Side-chain swaps in a minibinder against a Swt1-like HEPN domain-containing protein

The binder covered a surface made of an acidic helix, a strand and a loop bearing hydrophobic side chains, on a Swt1-like HEPN domain-containing protein from Bacillota. All structures and binding outcomes described here were computed by a predictive model, not measured.

Target sequence: MSDYTYSLPFSNERFMKGIIMMLKKENKYDLANLLRGANVQVEKGTYSYYDGGWGRSNALAAYITFFVNPEYLDILDSEENKKTLDKICSGLIPPDVGFDIKSVSFNMDLTKDFELEDDLISDLENNVNSKAYKIMGELLPEDIRTKGYQMAEAYTYLYSVENSLRLFIEKVAKEKYGEAYFSHLTIPSSLQRTISGRQKNDESNKWLSVRGTELFYLDFKDLGAVIDNNWDIFKDYFPSQSFIISKLNDMAECRNKIAHNSYVDDIERNLMKTYYNVILRQISDSVDK

Starting binder sequence: SSVEELLEESLEIIEASEPGINDPAILERLVELVQRAVDRVGDPDERRLLRRLHELARRMLAQGQAGEYASRKYIRVFAAVARGFVRYRRRARR

Predicted complex (target, then binder):
Amino acid sequence: MSDYTYSLPFSNERFMKGIIMMLKKENKYDLANLLRGANVQVEKGTYSYYDGGWGRSNALAAYITFFVNPEYLDILDSEENKKTLDKICSGLIPPDVGFDIKSVSFNMDLTKDFELEDDLISDLENNVNSKAYKIMGELLPEDIRTKGYQMAEAYTYLYSVENSLRLFIEKVAKEKYGEAYFSHLTIPSSLQRTISGRQKNDESNKWLSVRGTELFYLDFKDLGAVIDNNWDIFKDYFPSQSFIISKLNDMAECRNKIAHNSYVDDIERNLMKTYYNVILRQISDSVDK
Amino acid sequence: SSVEELLEESLEIIEASEPGINDPAILERLVELVQRAVDRVGDPDERRLLRRLHELARRMLAQGQAGEYASRKYIRVFAAVARGFVRYRRRARR
Repeated sequence: MSDYTYSLPFSNERFMKGIIMMLKKENKYDLANLLRGANVQVEKGTYSYYDGGWGRSNALAAYITFFVNPEYLDILDSEENKKTLDKICSGLIPPDVGFDIKSVSFNMDLTKDFELEDDLISDLENNVNSKAYKIMGELLPEDIRTKGYQMAEAYTYLYSVENSLRLFIEKVAKEKYGEAYFSHLTIPSSLQRTISGRQKNDESNKWLSVRGTELFYLDFKDLGAVIDNNWDIFKDYFPSQSFIISKLNDMAECRNKIAHNSYVDDIERNLMKTYYNVILRQISDSVDK
Repeated sequence: SSVEELLEESLEIIEASEPGINDPAILERLVELVQRAVDRVGDPDERRLLRRLHELARRMLAQGQAGEYASRKYIRVFAAVARGFVRYRRRARR
């Protein structure tokens, strides 16, 4: 005897809200954010068993489609996301509805716009730039905002490499020397005093967060010096000493410019991006051993 | 060329122009490709979306004409929407 209702006890809007809530409960925040404002539709088919040769007795096939913002369709449309949403939707559909989910798919919501910067601000900036260009010809100054975006990207590469190097040095040194590794590293006394001074300063300023281990109190160039002065324990992770040290020195120069709010140009930023990828690949391979 | 092919060519241009685009001739090409895509769609909702994409390309062109690099946000949004639209169109044609 079938007691199935074949009808969801909630609107599509309420179902979508429930899906978002469950994604957040499952710590799938990125997926939940990409699905903000999406619409869900559930289409029922014939008896579930006749679609694919499996299904609960007398259940209907259900086909779930998410209509999403044009900006996010390509990123959302993956087998991993479909599997996650299949699981979430299966848990939210009451068993007495009698739906077996046969597919989860994504489609574009053509009614959604992708978000741009404020049109008024963009129009004013374009008008000013056009007038200045016409008056000044081809010698218009670079837009400080554009340079700011380029500097922000450069900082992201630097932050990632710098902190990954700290963790890498710590891991390799711990494997060689154990938990007291720092006392076994060859560290110039001037750098040891720098670390101690910065640790004491942070401790006396209780409102500041603690940076981390000793290596978090060193600047980027000092991390290169630690690798250089302890090459015997690092040599197996890099093609050569000159390979890694020259790249770290070049990045340290760019880091100094960024720290002083000085512009780094396209060539410098491209070098940082390349060195970021190359260095992290070397470090990542060692971590996976 | 189909709408999908026009948008795929625009994506190839963006990829080949890393790490950024400041050449007005390249940006004019992007505007042209999207305009041709706009002209080829009949559905009003698709045309509205592609007109928004054309406006984004024109904003990037204005930046290049001013001697600036096109906004990274604009390039990223352009590429994301173009890839999504190609995927959507190929599904609609099945």

The 94-residue binder used its third and fourth helices to cover target Pro70, Met108, Leu110, Phe114 and Leu116, while its arginines paired with target Glu71, Asp74 and Asp77. Each candidate was made from, and compared with, the best binder so far, called the parent.

The first candidate changed valine 77, which rested against target Phe114, to tryptophan. Predicted affinity fell sharply, and the swap was dropped. No reliable binding arrangement emerged, possibly because the large indole could not fit a space suited to valine.

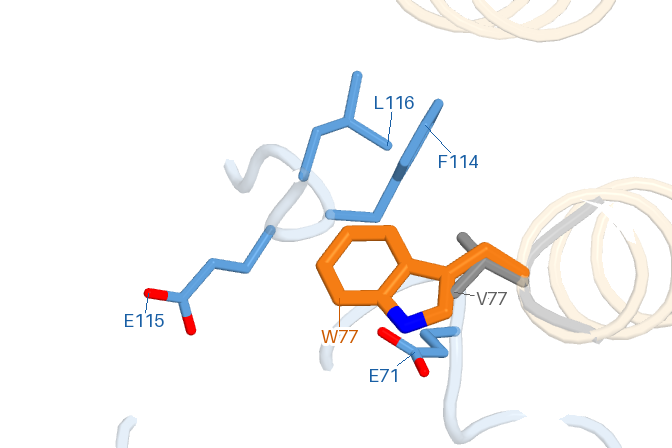
Valine 77 to tryptophan is overlaid on the parent's pose, with the old side chain gray, the new one orange, and target Glu71, Phe114, Glu115 and Leu116 blue. These views use one predicted model apiece and draw its polar contacts as dashes; the text counts only contacts that most of the models share.

Arginine 72 to valine was paired with arginine 87 to tryptophan. Arg72 had no lasting contact, whereas Arg87 formed salt bridges with target Asp74 and Asp77. The candidate ranked far worse and could not be placed with confidence. Losing those charge pairs was a likely cause, though neither swap was tested alone.

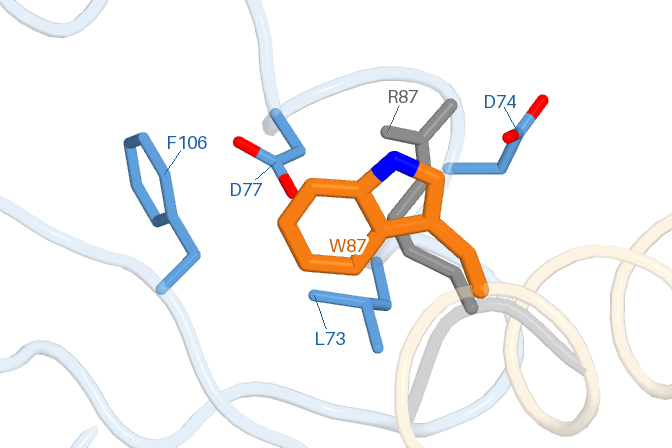
Arginine 87 to tryptophan is overlaid on the parent's pose near target Leu73, Asp74, Asp77 and Phe106.

Aspartate 45 to proline altered a third-helix residue touching target Leu110. The predicted effect was positive, and the swap was carried forward. Proline touched the same leucine, so the gain may have come from removing a charge beside it or stiffening the start of the helix.

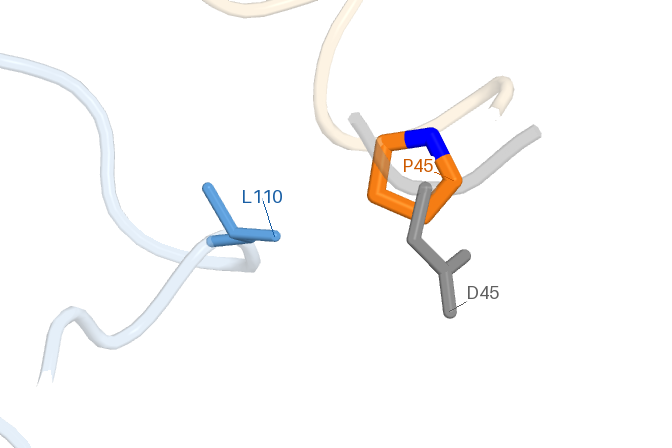
Aspartate 45 to proline is shown beside target Leu110.

Glutamate 68 to arginine reversed the charge of a loop residue with no regular target partner. Predicted affinity was essentially unchanged, and the parent was retained. The arginine found no partner either, which probably explained the indifference.

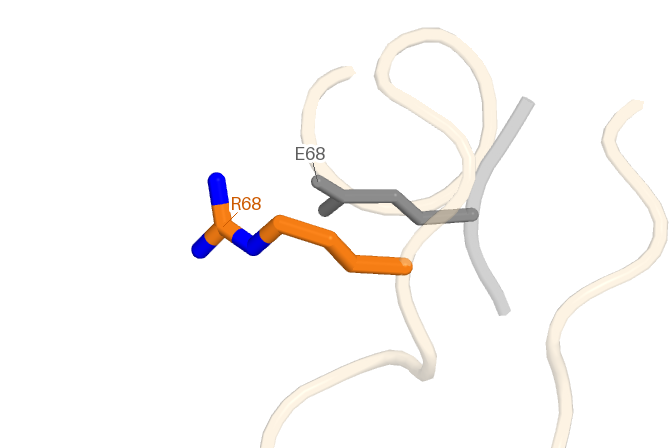
Glutamate 68 to arginine is shown with no target residue near enough to draw.

In the fourth helix, phenylalanine 85 to isoleucine replaced a ring lying against target Met108. This candidate ranked far worse. Isoleucine still reached Met108, and binder Arg59 and Tyr74 gained contacts with target Asp118 and Leu116, respectively. The contacts did not explain the loss, although a smaller, branched side chain may have filled the space less well.

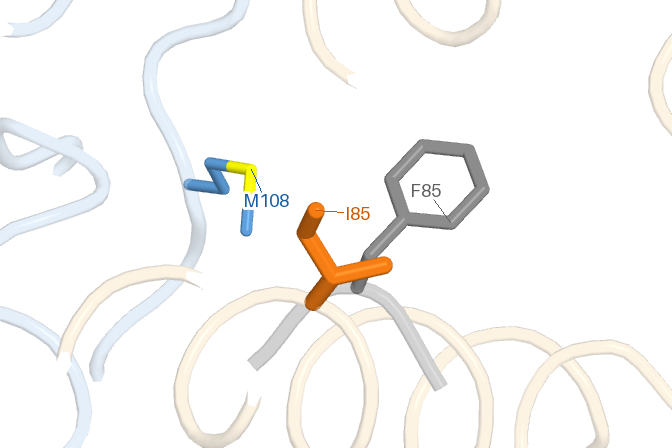
Phenylalanine 85 to isoleucine is shown against target Met108.

The next candidate combined proline 19 to histidine, at a loop position without steady contact, and tyrosine 88 to arginine, where the ring lay on target Met108 and Leu110. The predicted effect was strongly negative, with no dependable model of the complex. A charge on that hydrophobic patch was a plausible cause, but the loop swap may have contributed.

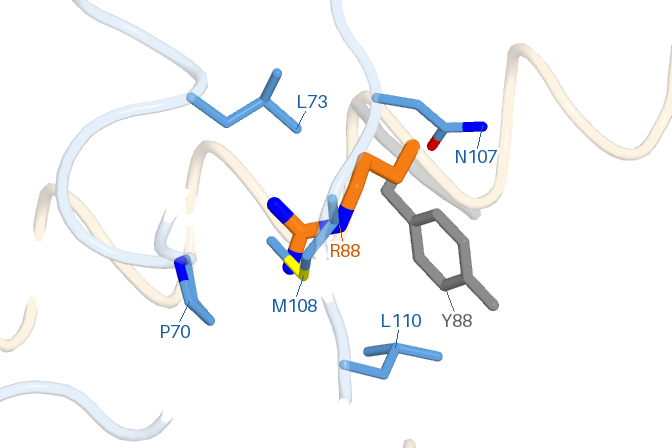
Tyrosine 88 to arginine is overlaid on the parent's pose near target Pro70, Leu73, Met108 and Leu110.

Arginine 83 to lysine changed a residue that lay against target Asp74 and formed a salt bridge with it. The candidate ranked about level with the parent and was not kept. Lysine preserved the packing without the bridge, suggesting that this charge pair added little.

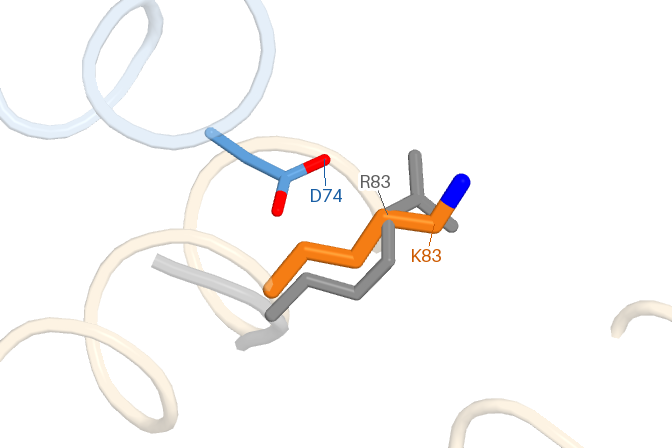
Arginine 83 to lysine is shown beside target Asp74.

Leucine 53 to phenylalanine came with phenylalanine 85 to tyrosine; the original residues touched target Phe114 and Met108, respectively. Predicted affinity fell steeply. Both new rings kept those partners, but binder Leu49 lost contact with target Met108. Extra bulk at either position, or the added hydroxyl, may have disturbed a close hydrophobic fit.

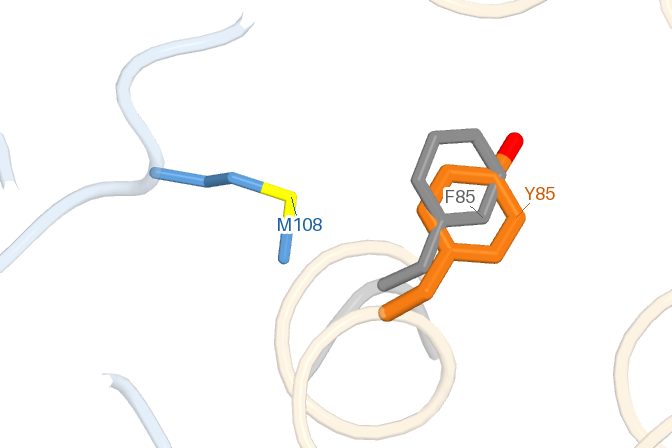
Phenylalanine 85 to tyrosine is shown against target Met108.

Another pair joined leucine 56 to phenylalanine with tyrosine 74 to alanine. Leu56 contacted target Phe114 and Leu116, while Tyr74 had no consistent partner in this parent. The predicted effect was neutral, and neither swap was kept. Phe56 held both contacts and Ala74 made none, so position 56 seemed to have room for a ring, unless the two effects cancelled.

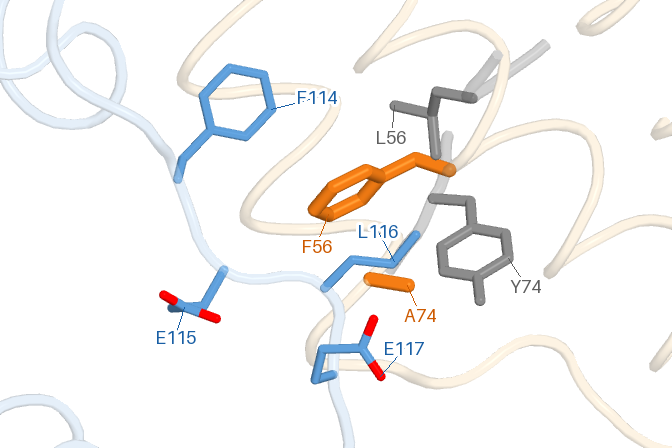
Leucine 56 to phenylalanine and tyrosine 74 to alanine are shown with target Phe114 through Glu117.

Arginine 52 to phenylalanine replaced a side chain that paired with target Asp113, lay against target Phe114 and hydrogen-bonded to its backbone. The candidate ranked far worse, and its placement on the target was uncertain. A phenyl ring can supply neither polar interaction, which probably accounted for the loss.

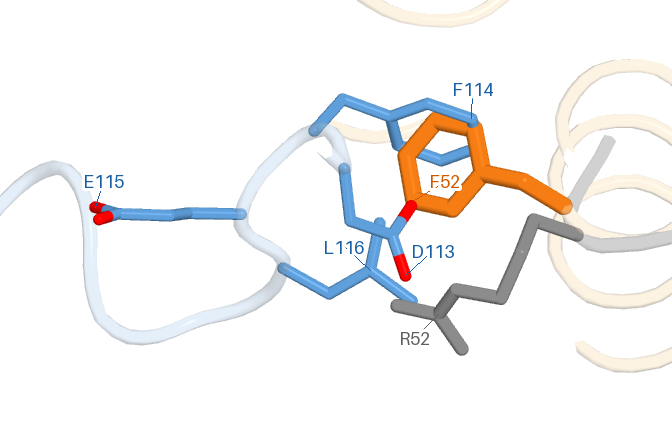
Arginine 52 to phenylalanine is overlaid on the parent's pose beside target Asp113 through Leu116.

Further along the third helix, arginine 59 to tryptophan changed a residue resting on target Leu116. Predicted affinity fell. Tryptophan made no stable contact, although binder Tyr74 now touched that leucine. The rigid ring was perhaps less able than flexible arginine to follow the target loop.

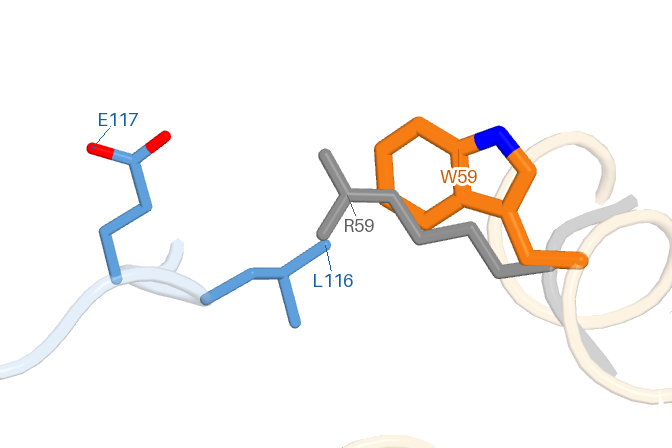
Arginine 59 to tryptophan is shown with target Leu116 and Glu117.

Valine 81 to isoleucine added one carbon to a residue nestled among target Pro70, Glu71 and Phe114. The predicted effect was negative. Isoleucine retained only Phe114, and binder Arg76 lost its salt bridge to target Glu71, as though the extra bulk had pushed the target helix away.

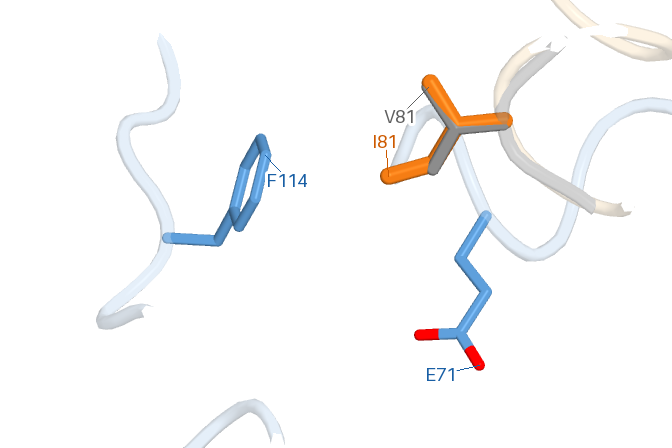
Valine 81 to isoleucine is shown near target Glu71 and Phe114, with the parent overlaid on the new pose.

Alanine 80 to asparagine enlarged a residue touching target Glu71. This candidate ranked better and became the parent. Asparagine reached target Ile75 as well as Glu71, and binder Arg76 gained a salt bridge to target Glu138. A modestly longer polar side chain apparently covered more of the helix while suiting its acidic surroundings.

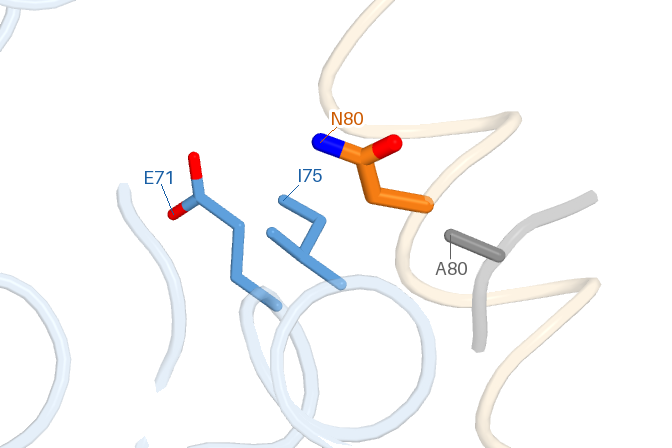
Alanine 80 to asparagine is shown with target Glu71 and Ile75.

Glutamate 68 to arginine was then combined with alanine 70 to proline, both at loop positions lacking steady contacts. Predicted affinity rose, and both swaps were carried forward. Arg68 formed a salt bridge with target Asp123, and the backbone of binder Pro70 hydrogen-bonded to target Asn126. Binder Gln63 gained a hydrogen bond to target Asp118, while binder Arg52 and Arg76 lost their bridges to target Asp113 and Glu138. Since the arginine alone had been neutral in an earlier parent, proline may have shaped the loop to bring it within reach, but their contributions were not separated.

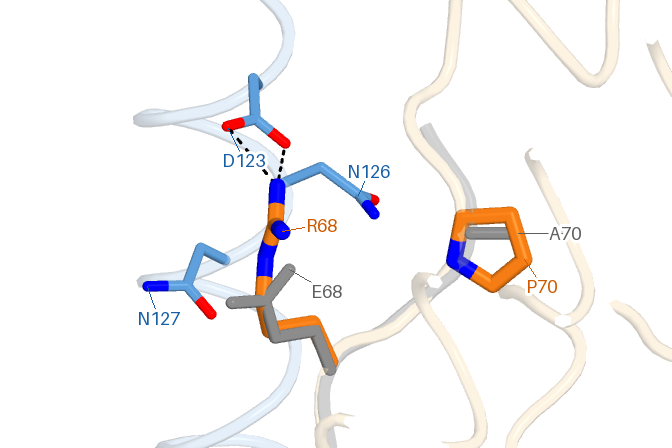
Glutamate 68 to arginine and alanine 70 to proline are shown near target Asp123, Asn126 and Asn127, with the parent overlaid on the new pose.

Asparagine 80 to tyrosine put a ring where the amide had met target Glu71 and Ile75. Predicted affinity fell heavily, no convincing complex was found, and the parent stood. The position seemed to have room for alanine or asparagine but not for a bulky aromatic group.

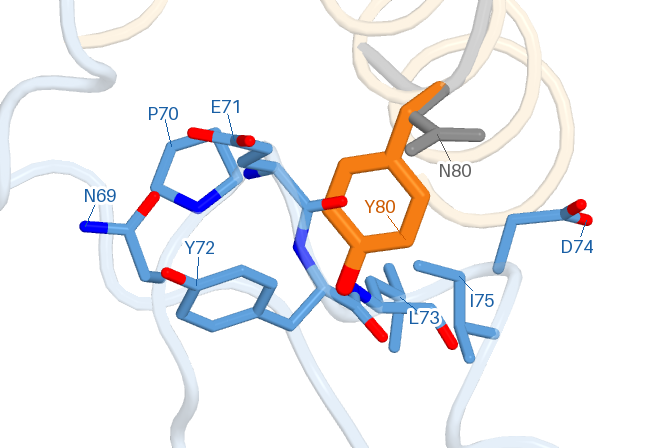
Asparagine 80 to tyrosine is overlaid on the parent's pose beside target Asn69 through Ile75.

The best design overall carried aspartate 45 to proline, glutamate 68 to arginine, alanine 70 to proline and alanine 80 to asparagine. It ranked far better than the start, with a confidently predicted interface.

Final binder sequence: SSVEELLEESLEIIEASEPGINDPAILERLVELVQRAVDRVGDPPERRLLRRLHELARRMLAQGQAGRYPSRKYIRVFANVARGFVRYRRRARR

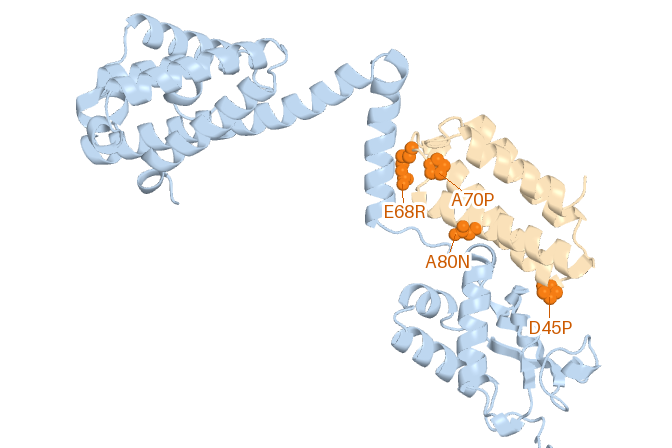
The final complex is shown with the target pale blue, the binder pale orange and side chains differing from the start as orange spheres.

The predictions favored a closely fitted hydrophobic center, with binder Leu49, Leu53, Leu56, Val77 and Val81 around target Phe114, and binder Pro45, Phe85 and Tyr88 on the target's Met108 and Leu110 patch. Around it, they favored binder arginines at 52 and 59 along the target loop and at 87 facing target Asp74 and Asp77, a compact polar residue at 80, and Arg68 with Pro70 facing target Asp123 and Asn126. Lysine at 83 was tolerated, as was phenylalanine at 56 alongside alanine at 74. The changes to avoid were extra bulk at 77 or 81, a large ring at 80, replacement of Phe85, aromatics in place of the arginines at 52, 59 and probably 87, and probably a charge at 88.